Interviewer: The target is the serine/threonine-protein kinase RsbW from Rhodococcus sp. OK302, or possibly one domain of it: MLYRSTIEIPTHPAPFTTTALRELIAKLTRDCGVDADTTADLMLAINEAAIFLLSHAARDNVLKCQCALQTGVLRVMLATRMGSQIPPDPYSFELYLVRQLVDRMDLELHSESSASSPTAILVLEKVISRNAL

The starting design is a 93-residue minibinder: NKPEVRVFLVELEDEETGELVLKIHAAVLQPDGRITKFILLVVEPDSEVKVDVDVGEDYVIIEVYVDDTVYEFLIEKDEDGDLVLELIREEEN

Computed backbone of the complex, before any changes:
């Protein structure tokens, strides 16, 4: 892993792009030489992924966002604890949009026990370079 | 039957100056699945930005408040069915 950055965002603000996410992606894309069009696509995709997760998130939790770049593949993981055990619809409009903007999207639901709500994890992958870093 | 609209902010280095700028984007998702993206404004990164969106079946109106100035944008289809962006109002308080 050649680059890694992590932030946590409270689960209750509006779906508008937060300053923290915007600054994280700006730093990542500047440091890794990502072009403007790809940066805009990533920002839109990450914002939609965050909206999806926050709409299902437990109250008073955080949205964790981890970014890593390895071998020309940017991987973004967004995670939060769900507010209920009812699984979210993986074909929601937000996730449809994410799928149009990135190369791979996976939604994972992890439950530690039947008594607790699962953790929802969205993993996004975008190819940004094929020629060594 | 209405389009979906997403307004989002992207921080980037300006290609001409090398300084950081804040690009205000809109993505309009038509009912047929097409996605059209626009850059509405390029502003300073420390600008205070607020956005209001009004969506009809045949139009999208986006009001962007940047500090003390309001910009009003209209998006609608041209005769060929392509979405076209127009700045229709710019006012200072």
């Amino acid at each position: 892993m050649l680059y890694r950055s992590t932030i946590e965002i409270p689960t209750h603000p509006a779906p508008f792009t937060t300053t923290a996410l915007r600054e994280l992606i700006a730093k990542l894309t500047r440091d890794c030489g990502v072009d403007a069009d790809t940066t805009a696509d990533l920002m839109l995709a990450i914002n939609e992924a965050a909206i999806f997760l926050l709409s299902h998130a437990a109250r008073d939790n955080v949205l964790k966002c981890q970014c890593a770049l390895q071998t020309g593949v940017l991987r973004v993981m967004l995670a939060t604890r769900m507010g209920s055990q009812i699984p979210p619809d993986p074909y929601s409009f937000e996730l449809y949009l994410v799928r149009q903007l990135v190369d791979r999207m996976d939604l994972e639901l992890h439950s530690e026990s039947s008594a607790s709500s699962p953790t929802a994890i969205l993993v996004l992958e975008k190819v940004i370079s094929r020629n060594a870093l | 039957n209405k389009p979906e609209v997403r307004v989002f902010l992207v921080e980037l280095e300006d290609e001409e100056t090398g300084e950081l700028v804040l690009k205000i984007h809109a993505a309009v998702l038509q009912p047929d699945g097409r996605i059209t993206k626009f850059i509405l404004l390029v502003v300073e990164p420390d600008s205070e930005v607020k956005v209001d969106v009004d969506v009809g079946e045949d139009y999208v109106i986006i009001e962007v408040y940047v500090d003390d100035t309001v910009y009003e944008f209209l998006i609608e289809k041209d005769e060929d069915g392509d979405l076209v962006l127009e700045l229709i109002r710019e006012e200072e308080n």

How does it sit?

Designer: Every structure and binding outcome here is a computed prediction, with nothing measured. The binder lays its strands across the target's helices. On strand 1, Arg6 forms a salt bridge with target Glu48, and Phe8 rests against target Ala40, Met43 and Leu44. Leu29 on strand 2 meets target Phe93 and Leu97, while Lys37 on strand 3 pairs with target Asp41.

Interviewer: The first round changes the binder's glutamate 44 to proline and glutamate 48 to serine. What happens?

Designer: Predicted binding is reduced. Neither loop position holds the target before or after, yet the binder shifts and Leu29 loses target Leu97. The effect may come through loop shape.

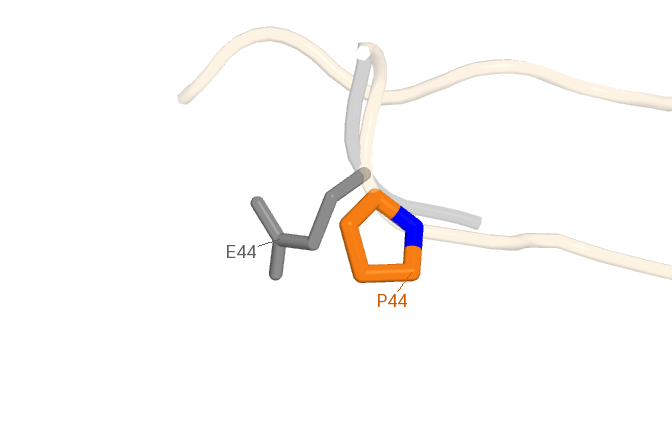
Glutamate 44 to proline, with no target residue near enough to draw; close-ups show old side chains gray, new ones orange and target residues blue. Only one of the repeated predictions is pictured each time, with dashes for its possible hydrogen bonds; the text counts only contacts that most of the models share.

Interviewer: What about glutamate 4 to glutamine with phenylalanine 8 to lysine?

Designer: They are predicted to weaken binding greatly, leaving no reliable placement. Glu4, in a loop, had touched target Phe93. Lysine replacing Phe8 would bring charge to a hydrophobic patch, a plausible cause, though the pair can't be separated.

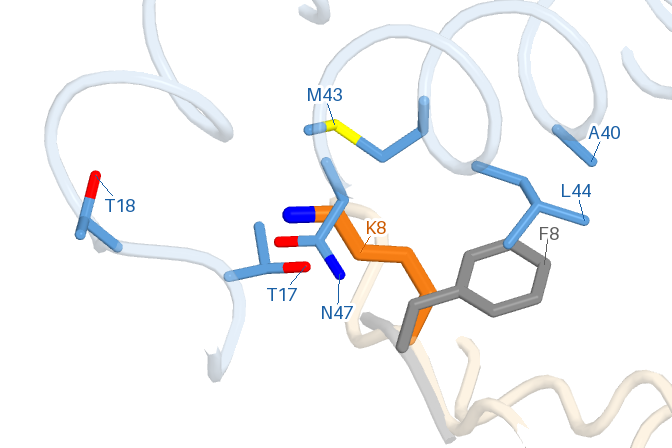
Phenylalanine 8 to lysine, overlaid on the earlier pose, near target Ala40, Met43 and Leu44.

Interviewer: And arginine 6 to leucine with phenylalanine 8 to leucine?

Designer: Predicted binding falls sharply, and the pose becomes uncertain. Leucine can neither pair with target Glu48 nor cover as much surface as an aromatic ring. Either loss could matter.

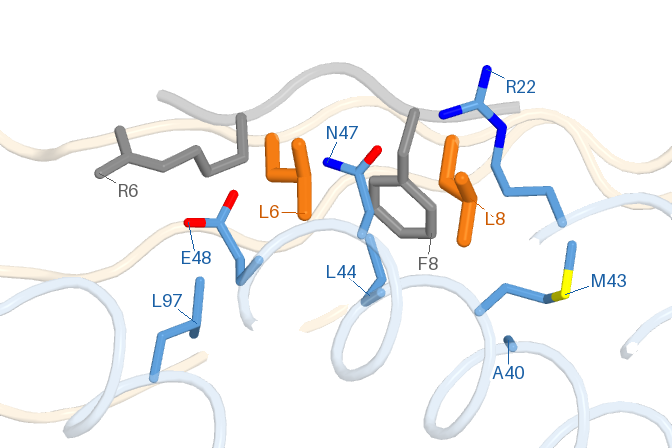
Arginine 6 and phenylalanine 8 to leucine, near target Met43, Leu44 and Glu48.

Interviewer: Isoleucine 35 to methionine, plus valine 51 to phenylalanine?

Designer: Predicted binding is much reduced, with no dependable docking. Ile35 on strand 3 had leaned on target Gln100, while Val51 on strand 4 lay outside the interface. Methionine may fit less snugly, or the ring may crowd the binder's fold.

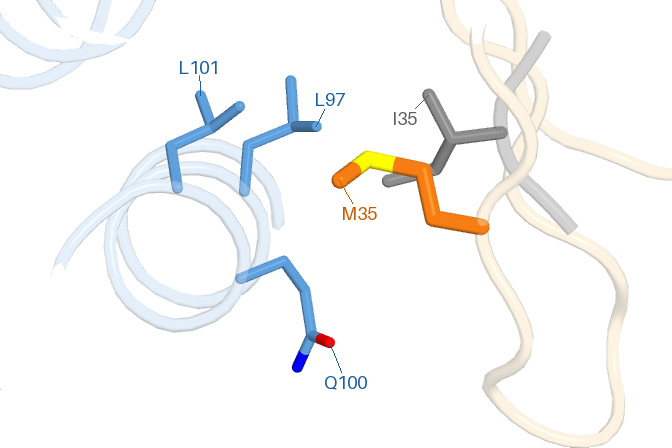
Isoleucine 35 to methionine, beside target Leu97, Gln100 and Leu101.

Interviewer: How about glutamate 13 to alanine and histidine 25 to lysine?

Designer: These are predicted to weaken binding severely, and no clear pose emerges. Glu13 on strand 1 had met target Arg30, and His25 on strand 2 grazed target Ala40. Alanine offers less reach, and lysine's charge may sit poorly there.

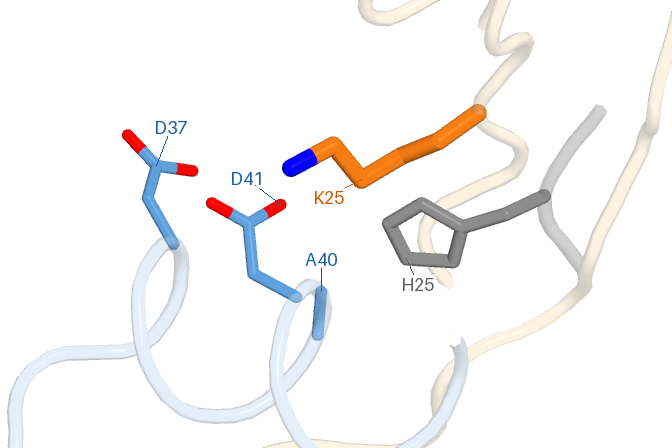
Histidine 25 to lysine, near target Asp37, Ala40 and Asp41.

Interviewer: Glutamate 4 to proline with leucine 12 to methionine?

Designer: Predicted binding is improved, making this the running best. Pro4 keeps target Phe93, and Met12 on strand 1 keeps target Ala36 and Thr39. Binder Arg6, Leu29 and Ile35 gain target Leu97, Tyr96 and Leu101 respectively, though Val10 loses target Ala40. A stiffer loop or a more adaptable methionine may seat the sheet better.

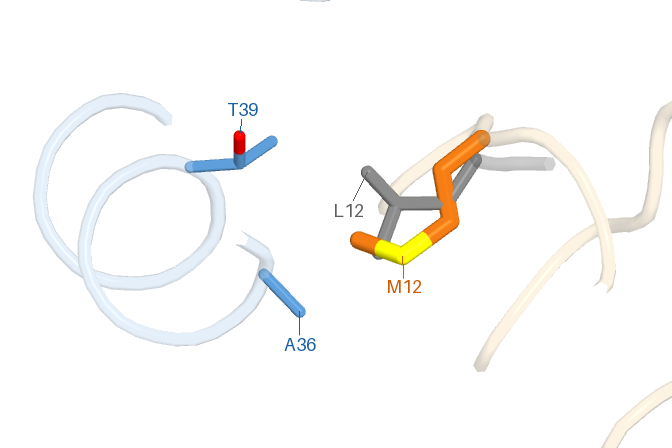
Leucine 12 to methionine, beside target Ala36 and Thr39.

Interviewer: On that design, glutamate 11 to leucine and arginine 34 to lysine?

Designer: The pair is predicted to strengthen binding and joins the running best. On strand 1, Leu11 retains target Arg22 and Ala26 and adds Glu23. Leucine plausibly suits alanine and the carbon stems of those charged residues. Position 34 on strand 3 stays off the target, but its share isn't isolated.

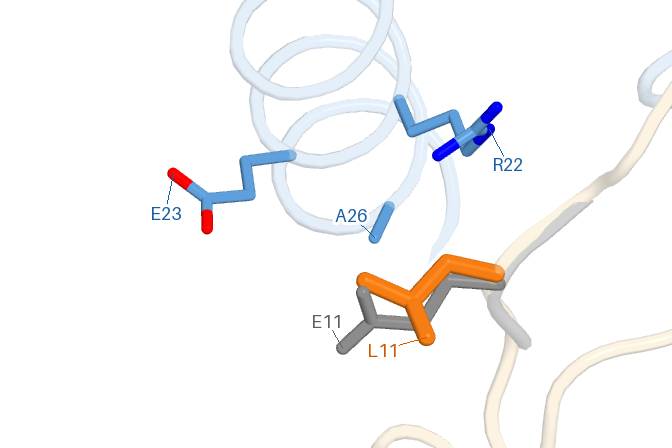
Glutamate 11 to leucine, against target Arg22, Glu23 and Ala26.

Interviewer: Glutamate 13 to proline and aspartate 32 to asparagine?

Designer: Predicted binding is essentially unchanged, so neither is kept. Proline still meets target Arg30, suggesting that contact needs no negative charge. Loop position 32 remains uninvolved.

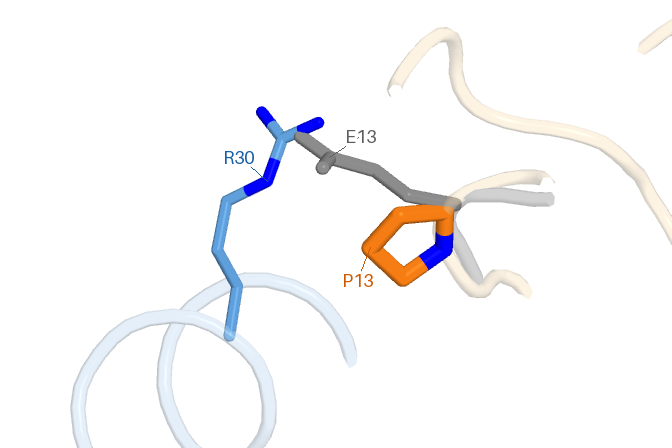
Glutamate 13 to proline, beside target Arg30.

Interviewer: What of valine 10 to alanine with threonine 36 to glutamate?

Designer: Predicted binding stays about level, and the running best stands. On strand 1, the smaller Ala10 still reaches target Met43, while position 36 on strand 3 engages nothing on the target. Binder Met12 gains target Ala40, perhaps offsetting Lys37's lost hydrogen bond to the backbone of target Asp37.

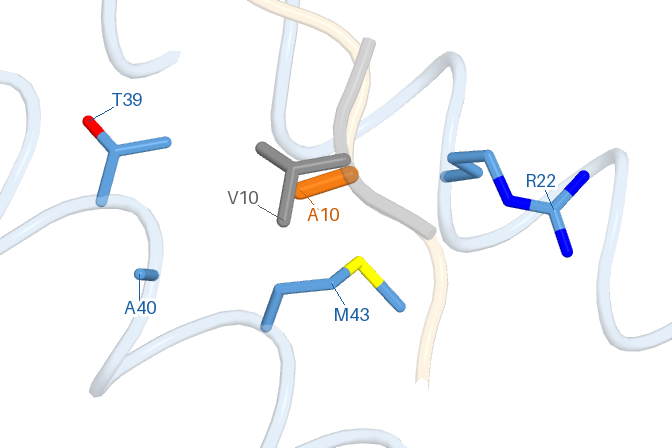
Valine 10 to alanine, near target Thr39, Ala40 and Met43.

Interviewer: Lysine 50 to aspartate and aspartate 54 to glutamate?

Designer: Predicted binding hardly moves, and neither carries forward. Both lie on strand 4, clear of the target throughout, which may be why a charge reversal is tolerated.

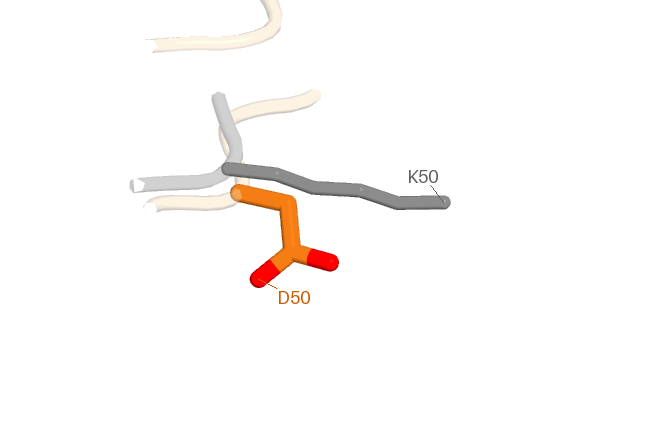
Lysine 50 to aspartate, with no target residue within drawing range.

Interviewer: Threonine 36 to glutamate again, with isoleucine 39 to threonine?

Designer: This is predicted to weaken binding substantially. Neither strand 3 position grips the target in either form, but binder Met12 loses target Thr39 and His25 loses target Ala40. Glu36 was tolerated earlier, so I suspect the binder's Ile39 provides hydrophobic support for the sheet.

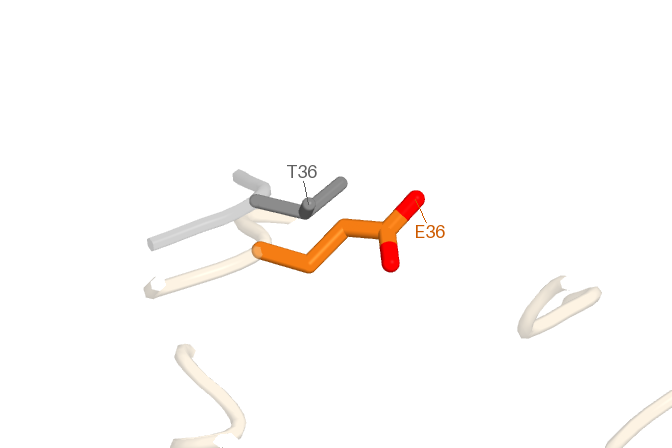
Threonine 36 to glutamate, with no target residue close enough to show.

Interviewer: Leucine 9 to tryptophan and glycine 33 to leucine?

Designer: Predicted binding drops steeply, without a trustworthy pose. Leu9 on strand 1 had rested on target Arg22, and Gly33 on strand 3 skimmed target Tyr96 and Gln100. Both sites may lack room for added bulk.

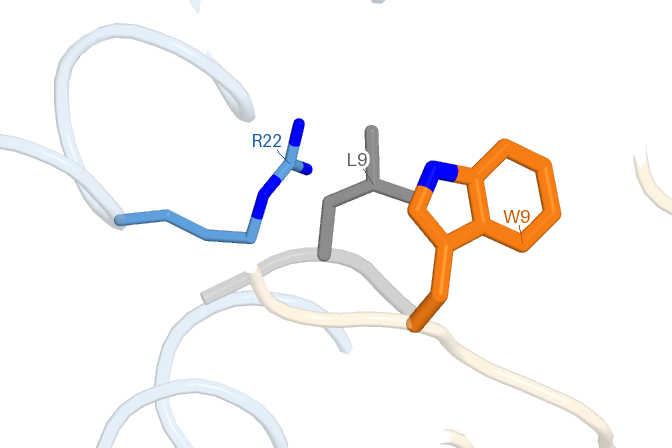
Leucine 9 to tryptophan, beside target Arg22.

Interviewer: Proline 4 to isoleucine with glutamate 13 to tryptophan?

Designer: Predicted binding is about the same, so they aren't adopted. Ile4 keeps target Phe93, and Trp13 adds target Ala26 to Arg30. That extra surface may be offset as binder His25, Leu29 and Ile35 lose target Ala40, Tyr96 and Leu101 respectively.

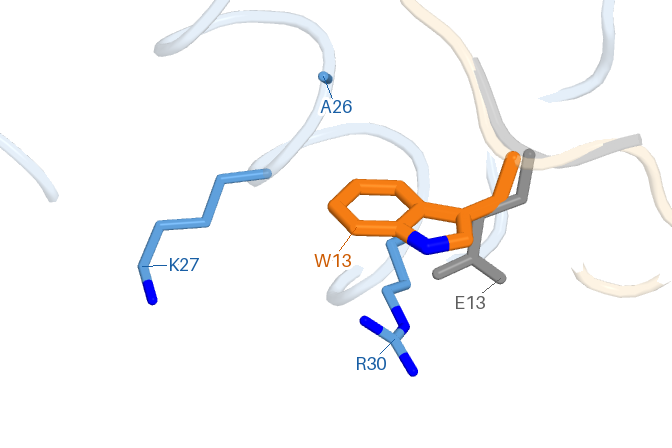
Glutamate 13 to tryptophan, near target Ala26, Lys27 and Arg30.

Interviewer: Leucine 9 to tryptophan, now with glycine 33 to asparagine?

Designer: Again predicted binding is greatly reduced and the placement unresolved. Tryptophan may crowd target Arg22, but both rounds also replace Gly33, whose tiny size or backbone freedom could matter beside target Tyr96.

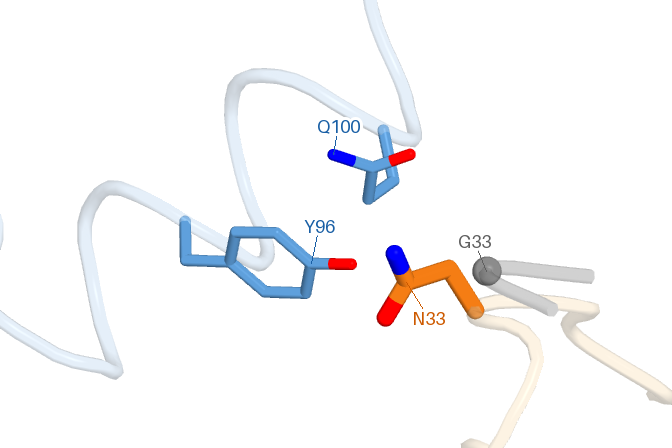
Glycine 33 to asparagine, overlaid on the earlier pose, near target Tyr96 and Gln100.

Interviewer: Leucine 11 to phenylalanine and leucine 29 to valine?

Designer: There is little change in predicted binding, and the running best remains. Phe11 keeps target Arg22 and Glu23 but loses Ala26. The shorter Val29 retains only target Phe93, giving up Tyr96 and Leu97. The contacts don't explain why this costs so little.

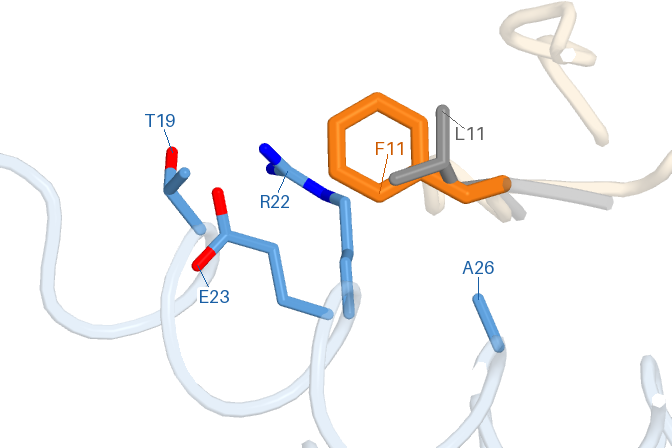
Leucine 11 to phenylalanine, near target Arg22, Glu23 and Ala26.

Interviewer: Methionine 12 to asparagine with leucine 29 to tyrosine?

Designer: They are predicted to weaken binding drastically, and no convincing complex forms. Polar asparagine may poorly replace methionine against target Ala36 and Thr39, while tyrosine could overfill the space by target Phe93, Tyr96 and Leu97.

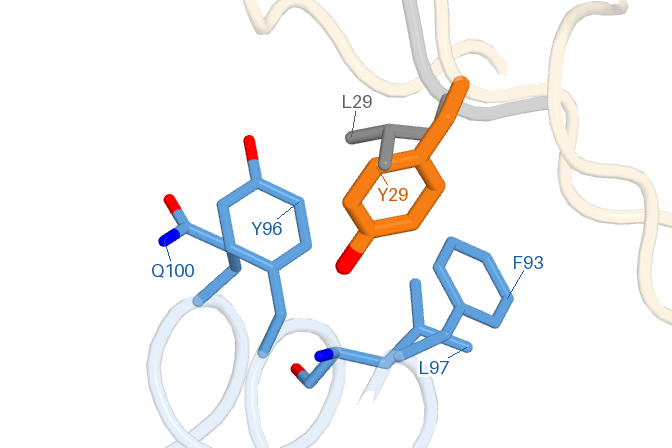
Leucine 29 to tyrosine, among target Phe93, Tyr96, Leu97 and Gln100.

Interviewer: Proline 4 to glycine and glutamate 13 to proline?

Designer: Predicted binding is reduced. Gly4 loses target Phe93, and Pro13 leaves target Arg30, only brushing Thr29. Since Pro13 was tolerated before, the missing side chain at position 4 is the likelier cause.

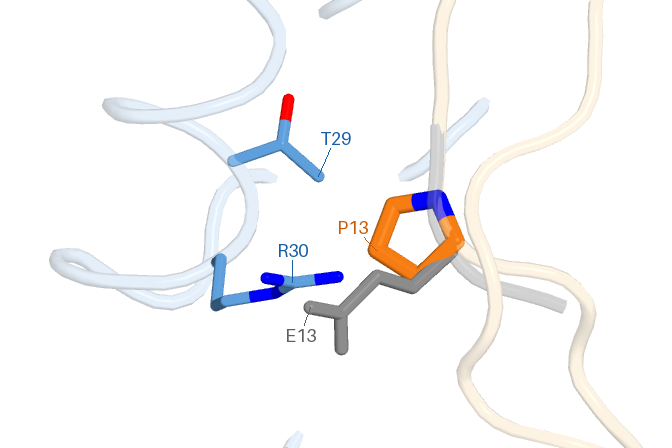
Glutamate 13 to proline, near target Thr29 and Arg30.

Interviewer: Phenylalanine 8 to alanine with glutamate 13 to aspartate?

Designer: Predicted binding suffers heavily. Ala8 keeps target Leu44 but loses Ala40 and Met43, and binder Arg6, His25 and Lys37 also shed contacts. Asp13 forms a salt bridge with target Arg30, and Ile35 gains target Leu97, but these apparently cannot replace the ring's hydrophobic coverage.

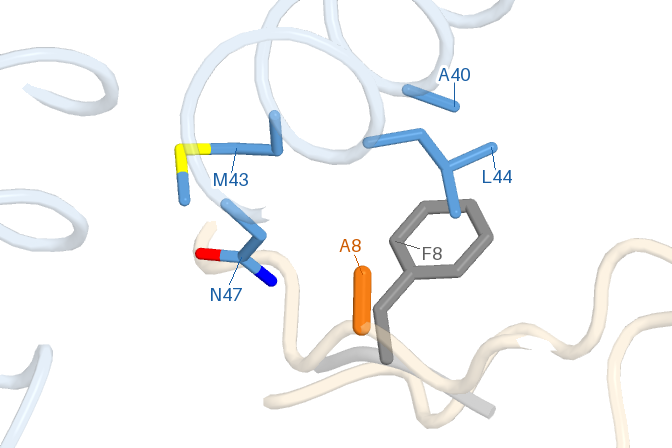
Phenylalanine 8 to alanine, near target Ala40, Met43 and Leu44.

Interviewer: Leucine 11 to methionine and alanine 27 to phenylalanine?

Designer: These are predicted to weaken binding markedly, leaving the pose in doubt. Ala27 on strand 2 had lain just within reach of target Leu44, so a ring might collide there. Position 11 tolerated phenylalanine, which makes methionine the less likely cause.

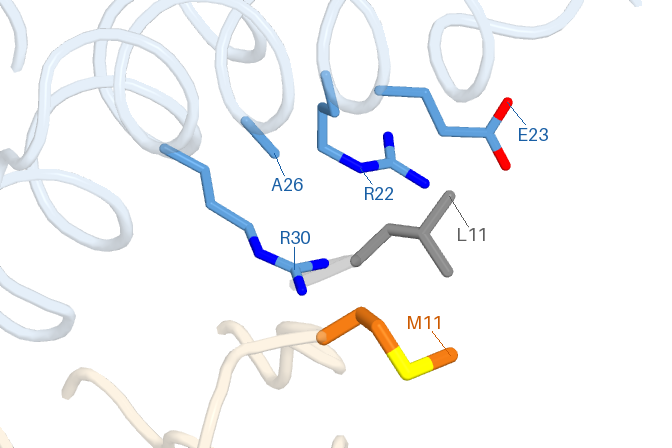
Leucine 11 to methionine, near target Arg22, Glu23, Ala26 and Arg30.

Interviewer: Which design comes out best overall?

Designer: The one from round seven, carrying Pro4, Leu11, Met12 and Lys34. Its predicted binding is far better than the start's, and its interface is modelled with confidence: NKPPVRVFLVLMEDEETGELVLKIHAAVLQPDGKITKFILLVVEPDSEVKVDVDVGEDYVIIEVYVDDTVYEFLIEKDEDGDLVLELIREEEN

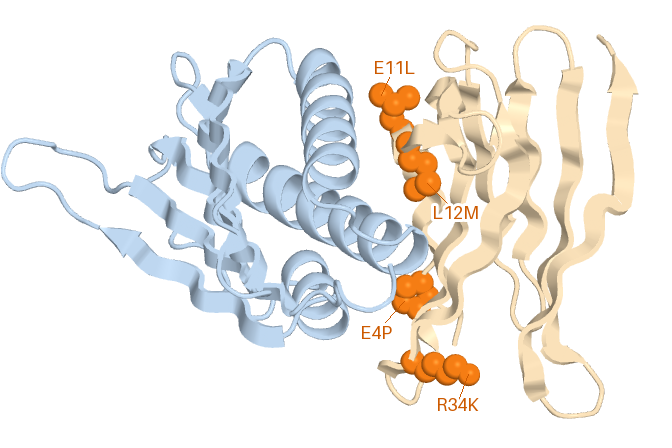
The final complex, with the target pale blue, the binder pale orange and side chains differing from the start as orange spheres.

Interviewer: What does this target want from a binder?

Designer: The predictions favor a largely hydrophobic strand 1: aromatic Phe8 over target Ala40, Met43 and Leu44, Leu9 and Leu11 by target Arg22, and Met12 against target Ala36 and Thr39. Proline or isoleucine at position 4 and a modest aliphatic residue at 29 suit target Phe93, with Ile35 beside target Gln100 and Leu101. Positive Arg6 and Lys37 complement target Glu48, Asp37 and Asp41.

Binder positions 10 and 13 allow some variety. The predictions argue against shrinking or charging Phe8, glycine at 4, added bulk at 9, 27 or 33, and polar replacements for Met12 or Ile39. Because the mutations came in pairs, each of those single-position lessons remains an inference.